Mutating a nanobody against a YabP/YqfC family sporulation protein

The starting design was a 124-residue nanobody, modelled with its CDR2 and CDR3 against a YabP/YqfC family sporulation protein from Faecousia (possibly just one domain of it).

Target: MKRGKNLAQRLTLPQEVVSQGPLAELHGNTSVCIENHGGILEYTDTRVCIAVQRGTLTVSGCGLRILRMTQRRVEIGGTIRCVEVS

Starting nanobody: QVQLQQSGGGLVQAGGSLRLSCAASGRDFRKKDFGWFRQAPGKEREFVGGILRNGSIATYADSVRGRFTISRDDAKATVYLQMNSLKPEDTAVYYCATNKEGDYSVDPEDYDIWGQGTQVTVSS

The two are predicted to dock like this:
Amino acid sequence: MKRGKNLAQRLTLPQEVVSQGPLAELHGNTSVCIENHGGILEYTDTRVCIAVQRGTLTVSGCGLRILRMTQRRVEIGGTIRCVEVS
Amino acid sequence: QVQLQQSGGGLVQAGGSLRLSCAASGRDFRKKDFGWFRQAPGKEREFVGGILRNGSIATYADSVRGRFTISRDDAKATVYLQMNSLKPEDTAVYYCATNKEGDYSVDPEDYDIWGQGTQVTVSS
Repeated sequence: MKRGKNLAQRLTLPQEVVSQGPLAELHGNTSVCIENHGGILEYTDTRVCIAVQRGTLTVSGCGLRILRMTQRRVEIGGTIRCVEVS
Repeated sequence: QVQLQQSGGGLVQAGGSLRLSCAASGRDFRKKDFGWFRQAPGKEREFVGGILRNGSIATYADSVRGRFTISRDDAKATVYLQMNSLKPEDTAVYYCATNKEGDYSVDPEDYDIWGQGTQVTVSS
């Protein structure tokens, strides 16, 4: 079941945050916290794509949901299978 | 300072629908994310769903997924909760919430600006 998709609009980050690469912190395989993000590009229950300094950070798994989001951090819960930076 | 004024609750038969409204006063509605929560008698306040400032849905609680829809109208500075296919277990006081930073969370403890609450009662 899909919920609303990530729209073309995205959160704007301060210049200094965009100038840093992403930091991803896995907590077991049930959540990941990503810092220095440029917003959500794609969001489904199996895949969350996040804009980062020079590319995309993709979280893959099942039951994925956004738990918390600030201008600096996003926390994704669910069953995490893979975190890929491209 | 943002204040949240709720409306739209009431009594409805099982299977029915209601639409709750949460009107925000003050500045910066467009910069805030919002959560919906509910509290049934004798239970803790639980997350229902959330909507980000860009209009994207952050998530819904599993118990309401597919039945409830959250939307926002930036021109009216209002967040809505459309509740369809209501069940008696949906009976609760419903709250909208945000915080001073406008950030989003599934945890009610991360919110410091709450609407006054709207009773929803679903009869069998």

Numbering is sequential along each chain, not by an antibody scheme. All structures here were computed, and the binding changes reflect a model's judgement of each interface rather than measurements.

In CDR3, Tyr104 and Val106 made backbone hydrogen bonds with the target's Met69 and Leu67, pairing with its strand. Asp107 and Asp110 formed salt bridges with target Arg68, and Asp103 rested on target Thr70. In CDR2, Leu52 lay against target Met69, Ala58 made a backbone hydrogen bond to target Tyr43, and Thr59 touched target Arg65. That arginine paired with framework Asp62 but also sat near the binder's own Arg65.

1. Predicted binding verdict, leucine in place of Val106 in the binder: worsened. Leucine kept the backbone bond and packing with target Leu67, and binder Ser105 gained a hydrogen bond to target Arg68, so the contacts did not explain the loss. Valine's branching close to the backbone may better suit strand pairing.

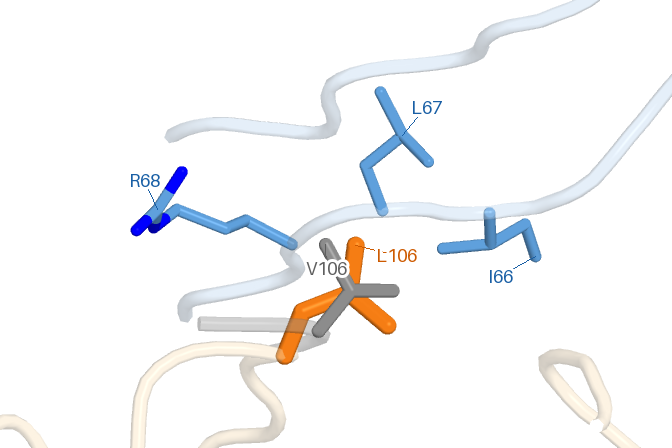
Leucine in place of Val106 by target Ile66, Leu67 and Arg68, with the old side chain gray, the new one orange and target residues blue. These views use one predicted model apiece and draw its polar contacts as dashes; the description keeps to bonds found in a majority of the models.

2. Serine in place of Thr59 — computed call: no real difference. Serine still touched target Arg65, suggesting that threonine's methyl added little in this pose. Binder Tyr104 lost its hydrogen bond to the backbone of target Ile66 at no apparent cost. The starting design remained the current lead.

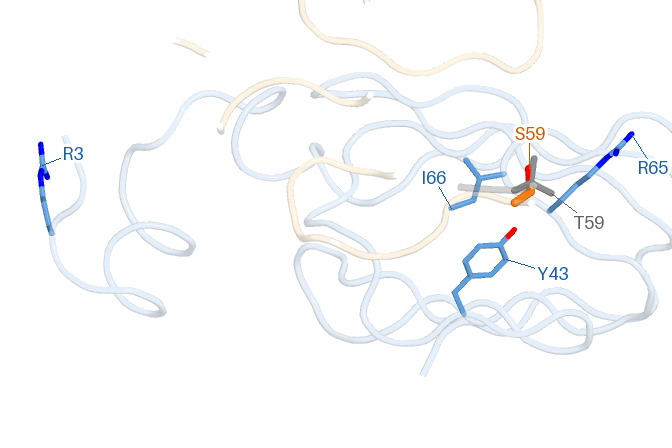
Serine in place of Thr59, with target Tyr43, Arg65 and Ile66.

3. As a result of alanine in place of Leu52, predicted affinity decreased. Leucine had covered target Met69, and the variant could not be placed reliably. Alanine was probably too short to shield that greasy side chain.

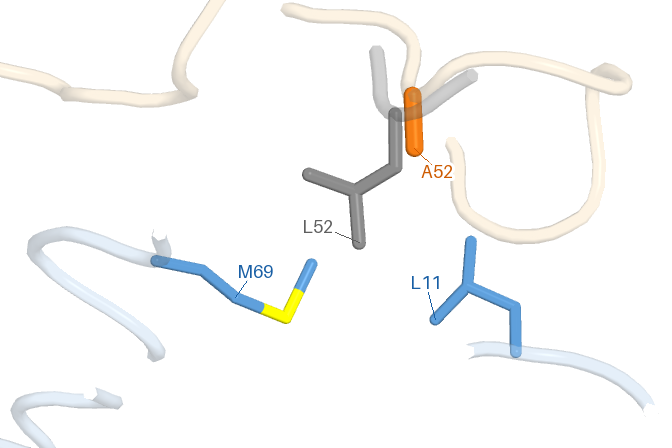
Alanine in place of Leu52, with target Leu11 and Met69.

4. With alanine in place of Ser105, the modelled affinity of the binder for the target fell sharply. Serine had only grazed target Leu67 and Arg68, so its contacts could not account for this, yet the binding mode became uncertain. Its hydroxyl may help shape CDR3 between the two strand-pairing residues.

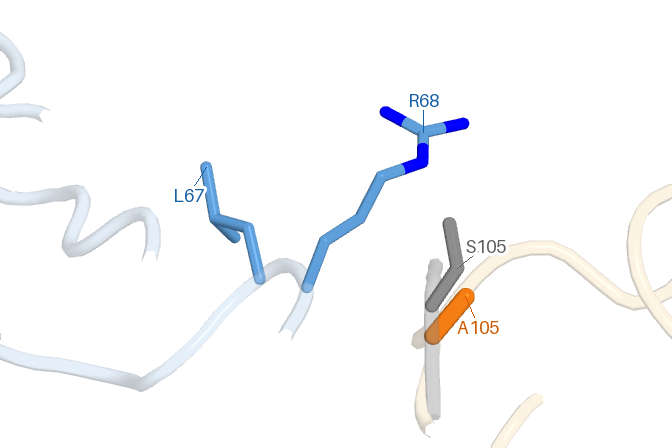
Alanine in place of Ser105, with target Leu67 and Arg68.

5. Introduced into the binder, aspartate in place of Thr59 gave an improved predicted affinity. Simple packing against target Arg65 became a salt bridge, a natural match for a positive side chain. Binder Tyr104 again lost its hydrogen bond to target Ile66. This variant became the current lead.

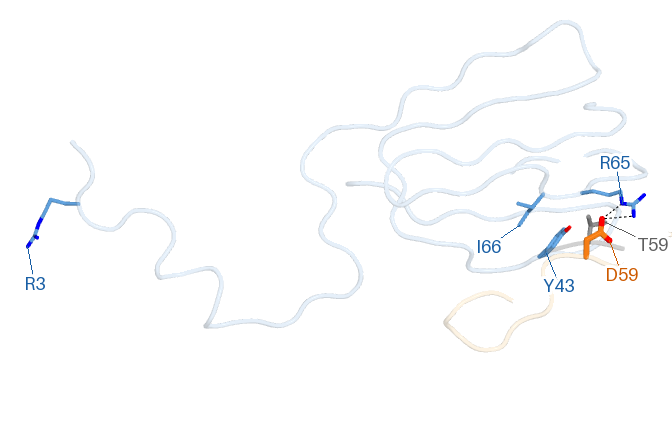
Aspartate in place of Thr59, with target Tyr43, Arg65 and Ile66.

6. Predicted binding verdict, threonine in place of Ala58, threonine back in place of Asp59 and phenylalanine in place of Tyr104: improved. Position 58 lost its backbone bond to target Tyr43. Thr59 gave up the salt bridge to pack on and hydrogen-bond with that tyrosine, which binder Ile57 now touched too. Phe104 kept the backbone pairing with target Met69 and the packing on Ile66 and Arg68, and also reached Leu67, a largely nonpolar setting for its ring. No single mutation could be credited, and all were carried into the current lead.

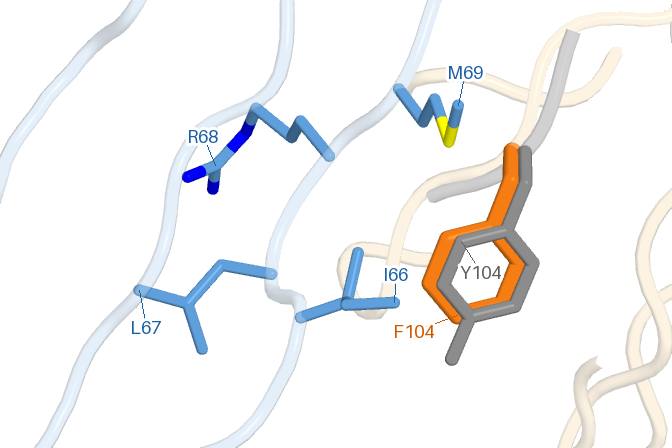
Phenylalanine in place of Tyr104, with target Ile66, Leu67, Arg68 and Met69.

7. Leucine in place of Asp103 — computed call: much worse. Both residues packed against target Thr70, so the contacts left the drop unexplained. A small charged group may suit this spot beside a polar target loop better than a hydrocarbon.

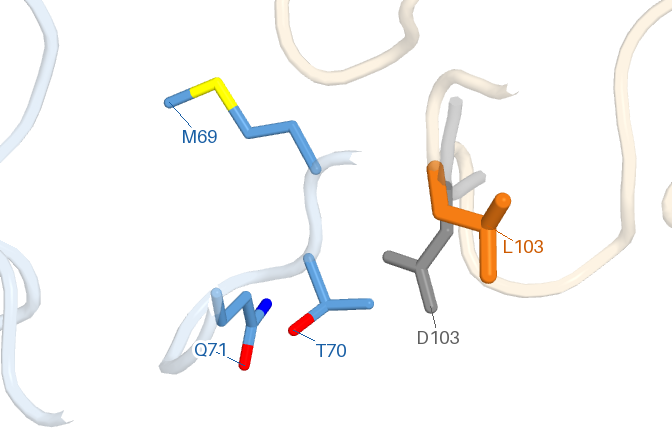
Leucine in place of Asp103, with target Met69, Thr70 and Gln71.

8. As a result of isoleucine in place of Asp103, expected affinity decreased. Contact with target Thr70 survived, but binder Phe104 came off target Leu67 and binder Asp107 lost its salt bridge to target Arg68. Aspartate may therefore help position the rest of CDR3.

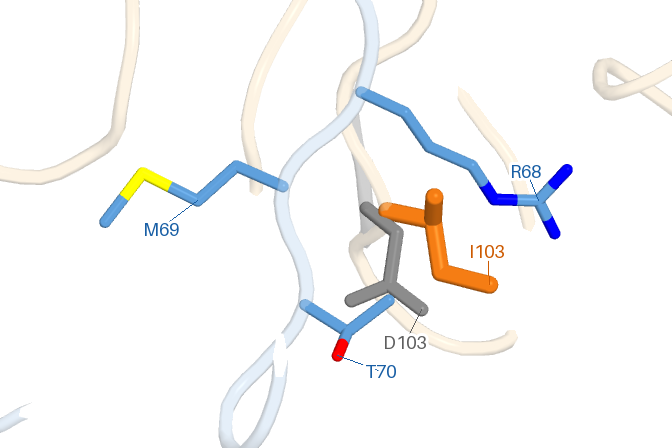
Isoleucine in place of Asp103, with the old binder laid onto the new pose by target Arg68, Met69 and Thr70.

9. With tyrosine in place of Leu52, serine in place of Thr59 and glycine in place of Asp103, predicted affinity fell steeply. Tyr52 reached beyond target Met69 to Thr70 and hydrogen-bonded to the Gln71 backbone, while binder Arg53 also met Gln71. However, Ser59 kept only the hydrogen bond to target Tyr43, Gly103 hardly met the target, and Phe104 lost target Leu67 and Arg68. The new peripheral contacts apparently could not offset looser central packing.

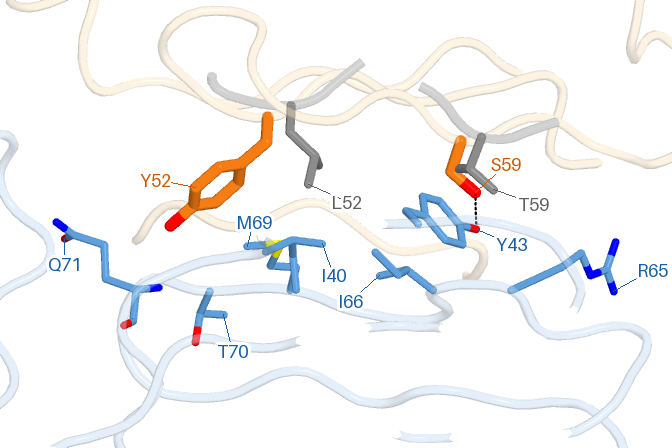
Tyrosine in place of Leu52 and serine in place of Thr59, with target Tyr43, Met69, Thr70 and Gln71.

10. Introduced together, alanine in place of Leu52, tyrosine in place of Phe104 and asparagine in place of Ser105 gave a badly compromised predicted affinity. No dependable pose emerged to show what became of the contacts along target Ile66 to Met69. Ala52 had already hurt alone and Ser105 had proved sensitive, so the tyrosine could not be singled out.

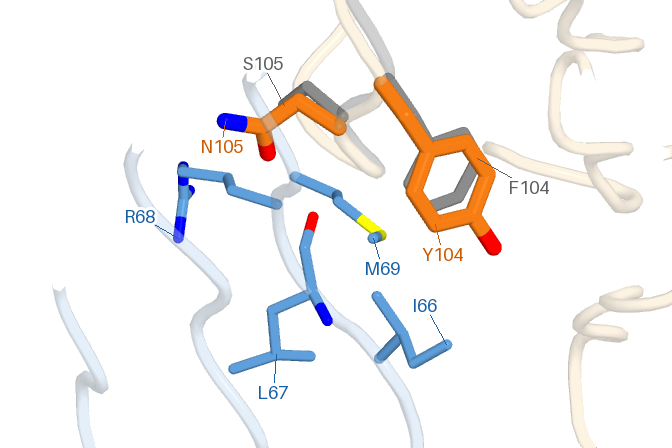
Tyrosine in place of Phe104 and asparagine in place of Ser105, laid onto the earlier pose by target Ile66 to Met69.

11. Predicted binding verdict, lysine in place of Thr59: greatly worsened. Threonine had packed on and hydrogen-bonded to target Tyr43, whereas this variant found no convincing placement. Lysine's length and its positive charge near target Arg65 were both plausible causes.

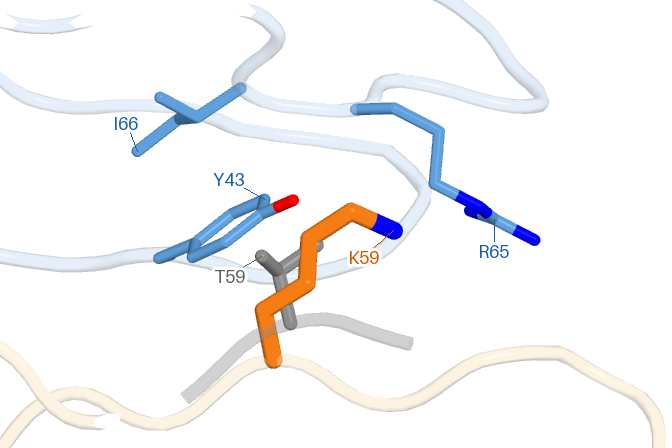
Lysine in place of Thr59, with target Tyr43, Arg65 and Ile66.

12. Glutamate in place of Asp103, aspartate in place of Ser105 and asparagine in place of Asp107 — computed call: much worse. The docking became uncertain. Neutral Asn107 could not retain the salt bridge to target Arg68, and the other mutations altered sensitive CDR3 positions, so any of them might have contributed.

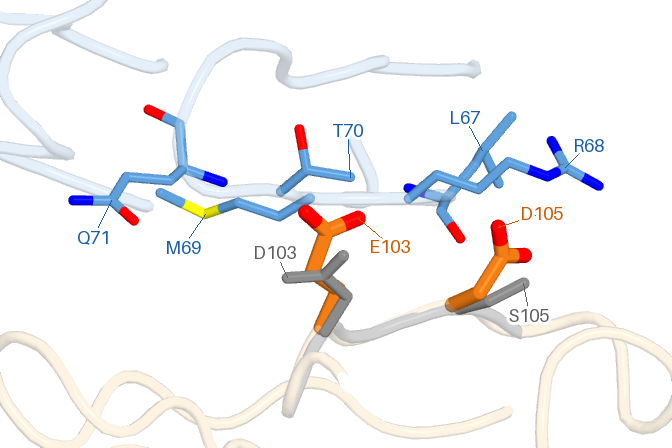
Aspartate in place of Ser105 and glutamate in place of Asp103, laid onto the earlier pose by target Leu67 to Gln71.

13. As a result of proline in place of Ile57, modelled affinity decreased sharply. Isoleucine had nestled against target Ile40 and Tyr43, and the variant had no trustworthy pose. Proline offers less nonpolar reach and restricts the backbone, which may have distorted CDR2.

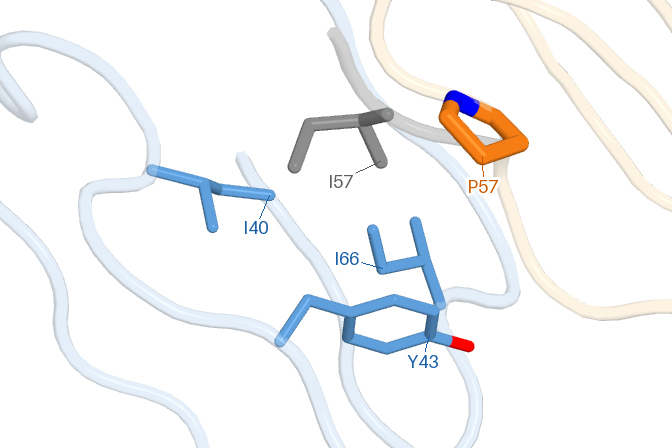
Proline in place of Ile57, laid onto the earlier pose by target Ile40, Tyr43 and Ile66.

14. With serine in place of Leu52, methionine in place of Asp103 and isoleucine in place of Asp110, predicted affinity fell a long way. The model could not settle on a complex. These mutations removed the leucine over target Met69, the aspartate at target Thr70 and a charged partner of target Arg68, and their effects could not be separated.

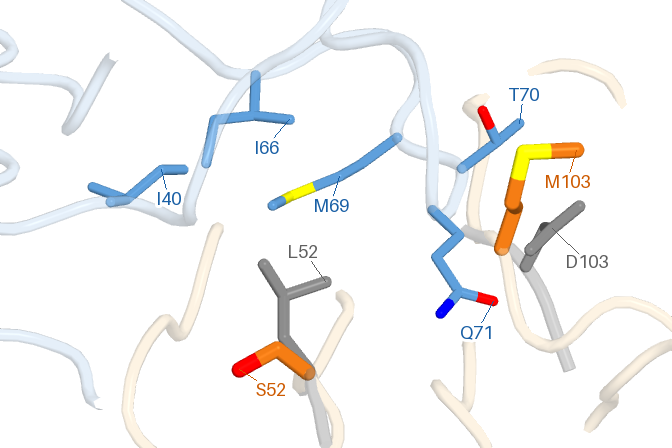
Methionine in place of Asp103 and serine in place of Leu52, laid onto the earlier pose by target Met69, Thr70 and Gln71.

15. Introduced into the binder, leucine in place of Thr59 gave a severely compromised predicted affinity. Its placement was unreliable, and leucine's side chain could not reproduce the hydrogen bond to target Tyr43. Taken with serine, aspartate and lysine, this suggested that the position favored short polar residues.

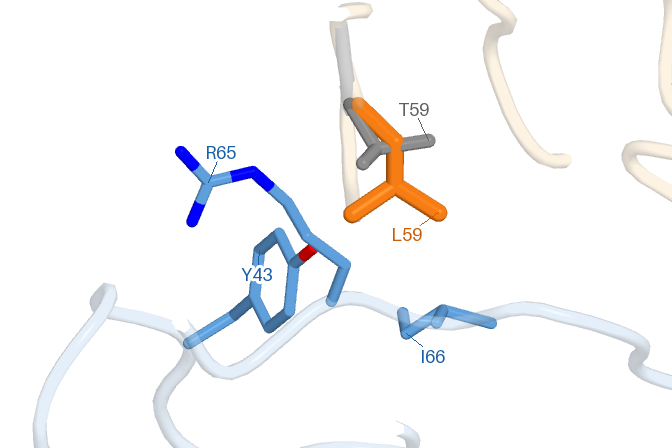
Leucine in place of Thr59, laid onto the earlier pose by target Tyr43, Arg65 and Ile66.

16. Predicted binding verdict, proline in place of Thr59, asparagine in place of Phe104 and isoleucine in place of Val106: greatly worsened. No credible pose resulted. The variant gave up the hydroxyl facing target Tyr43 and the ring lying over target Ile66 to Arg68, and enlarged the residue against target Leu67. Which mattered most was unresolved.

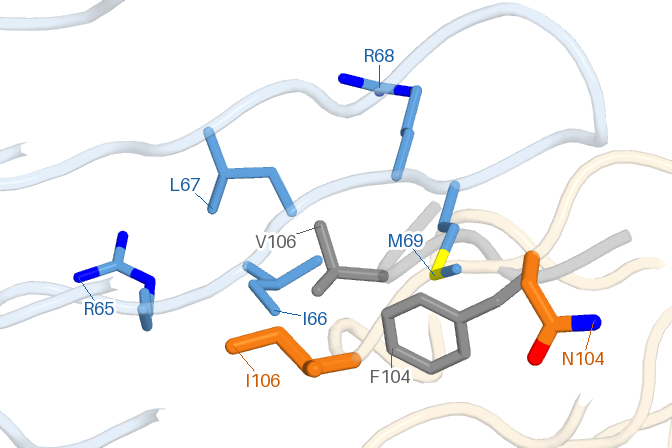
Asparagine in place of Phe104 and isoleucine in place of Val106, with target Arg65 to Met69.

17. Alanine in place of Asp33 — computed call: better. This CDR1 aspartate had only brushed target Met69, and alanine made no consistent target contact. With no new interaction there to explain the gain, removing a charge beside nonpolar methionine was one possible reason. The variant became the current lead.

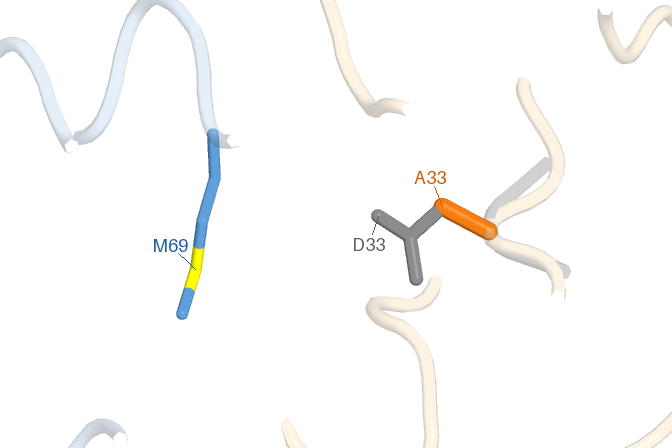
Alanine in place of Asp33, with target Met69.

18. As a result of leucine in place of Ile57, glutamate in place of Asp103 and leucine in place of Asp107, predicted affinity decreased. Leu57 packed on target Ile40 and Tyr43, which isoleucine only skimmed in the current lead. Glu103 stayed on target Thr70, and binder Arg65 gained a salt bridge with target Asp45. Leu107, however, lost the salt bridge to target Arg68, a plausible cost that was not tested alone.

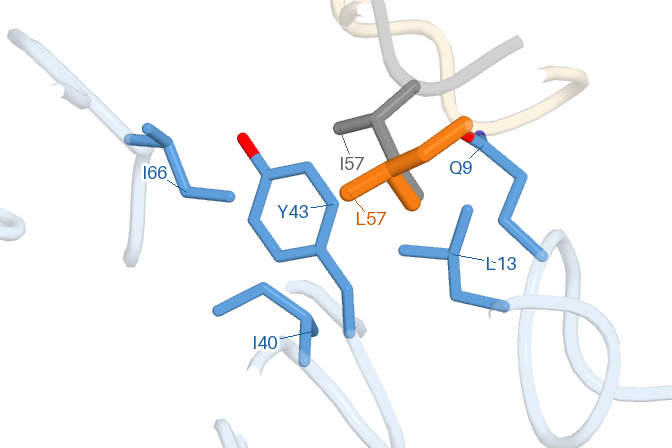
Leucine in place of Ile57, with target Ile40, Tyr43 and Ile66.

The best design overall was variant 17, with alanine in place of Asp33, threonine in place of Ala58 and phenylalanine in place of Tyr104. Its interface was confidently modelled, and it was predicted to bind far better than the start.

Final nanobody: QVQLQQSGGGLVQAGGSLRLSCAASGRDFRKKAFGWFRQAPGKEREFVGGILRNGSITTYADSVRGRFTISRDDAKATVYLQMNSLKPEDTAVYYCATNKEGDFSVDPEDYDIWGQGTQVTVSS

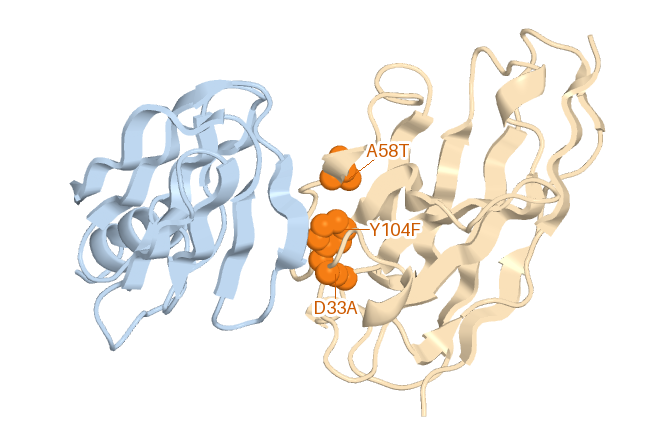
The final complex, with the target pale blue, the binder pale orange and side chains that differ from the start as orange spheres.

For this target, the predictions favored a CDR3 paired with the Ile66 to Met69 strand, using an aromatic ring at binder position 104 and valine at 106. Around it, they favored keeping Ser105, Asp103 beside target Thr70, and acids at 107 and 110 for target Arg68, although those acids were only changed alongside other mutations. Target Met69 was best served by leucine at binder 52 and a small, uncharged residue at 33. Binder 59 needed a short polar side chain, threonine for target Tyr43 or aspartate for target Arg65, which also paired with binder Asp62. The predictions argued against lysine or leucine at 59, proline at 57, leucine or isoleucine at 103, leucine at 106, and alanine at 52 or 105.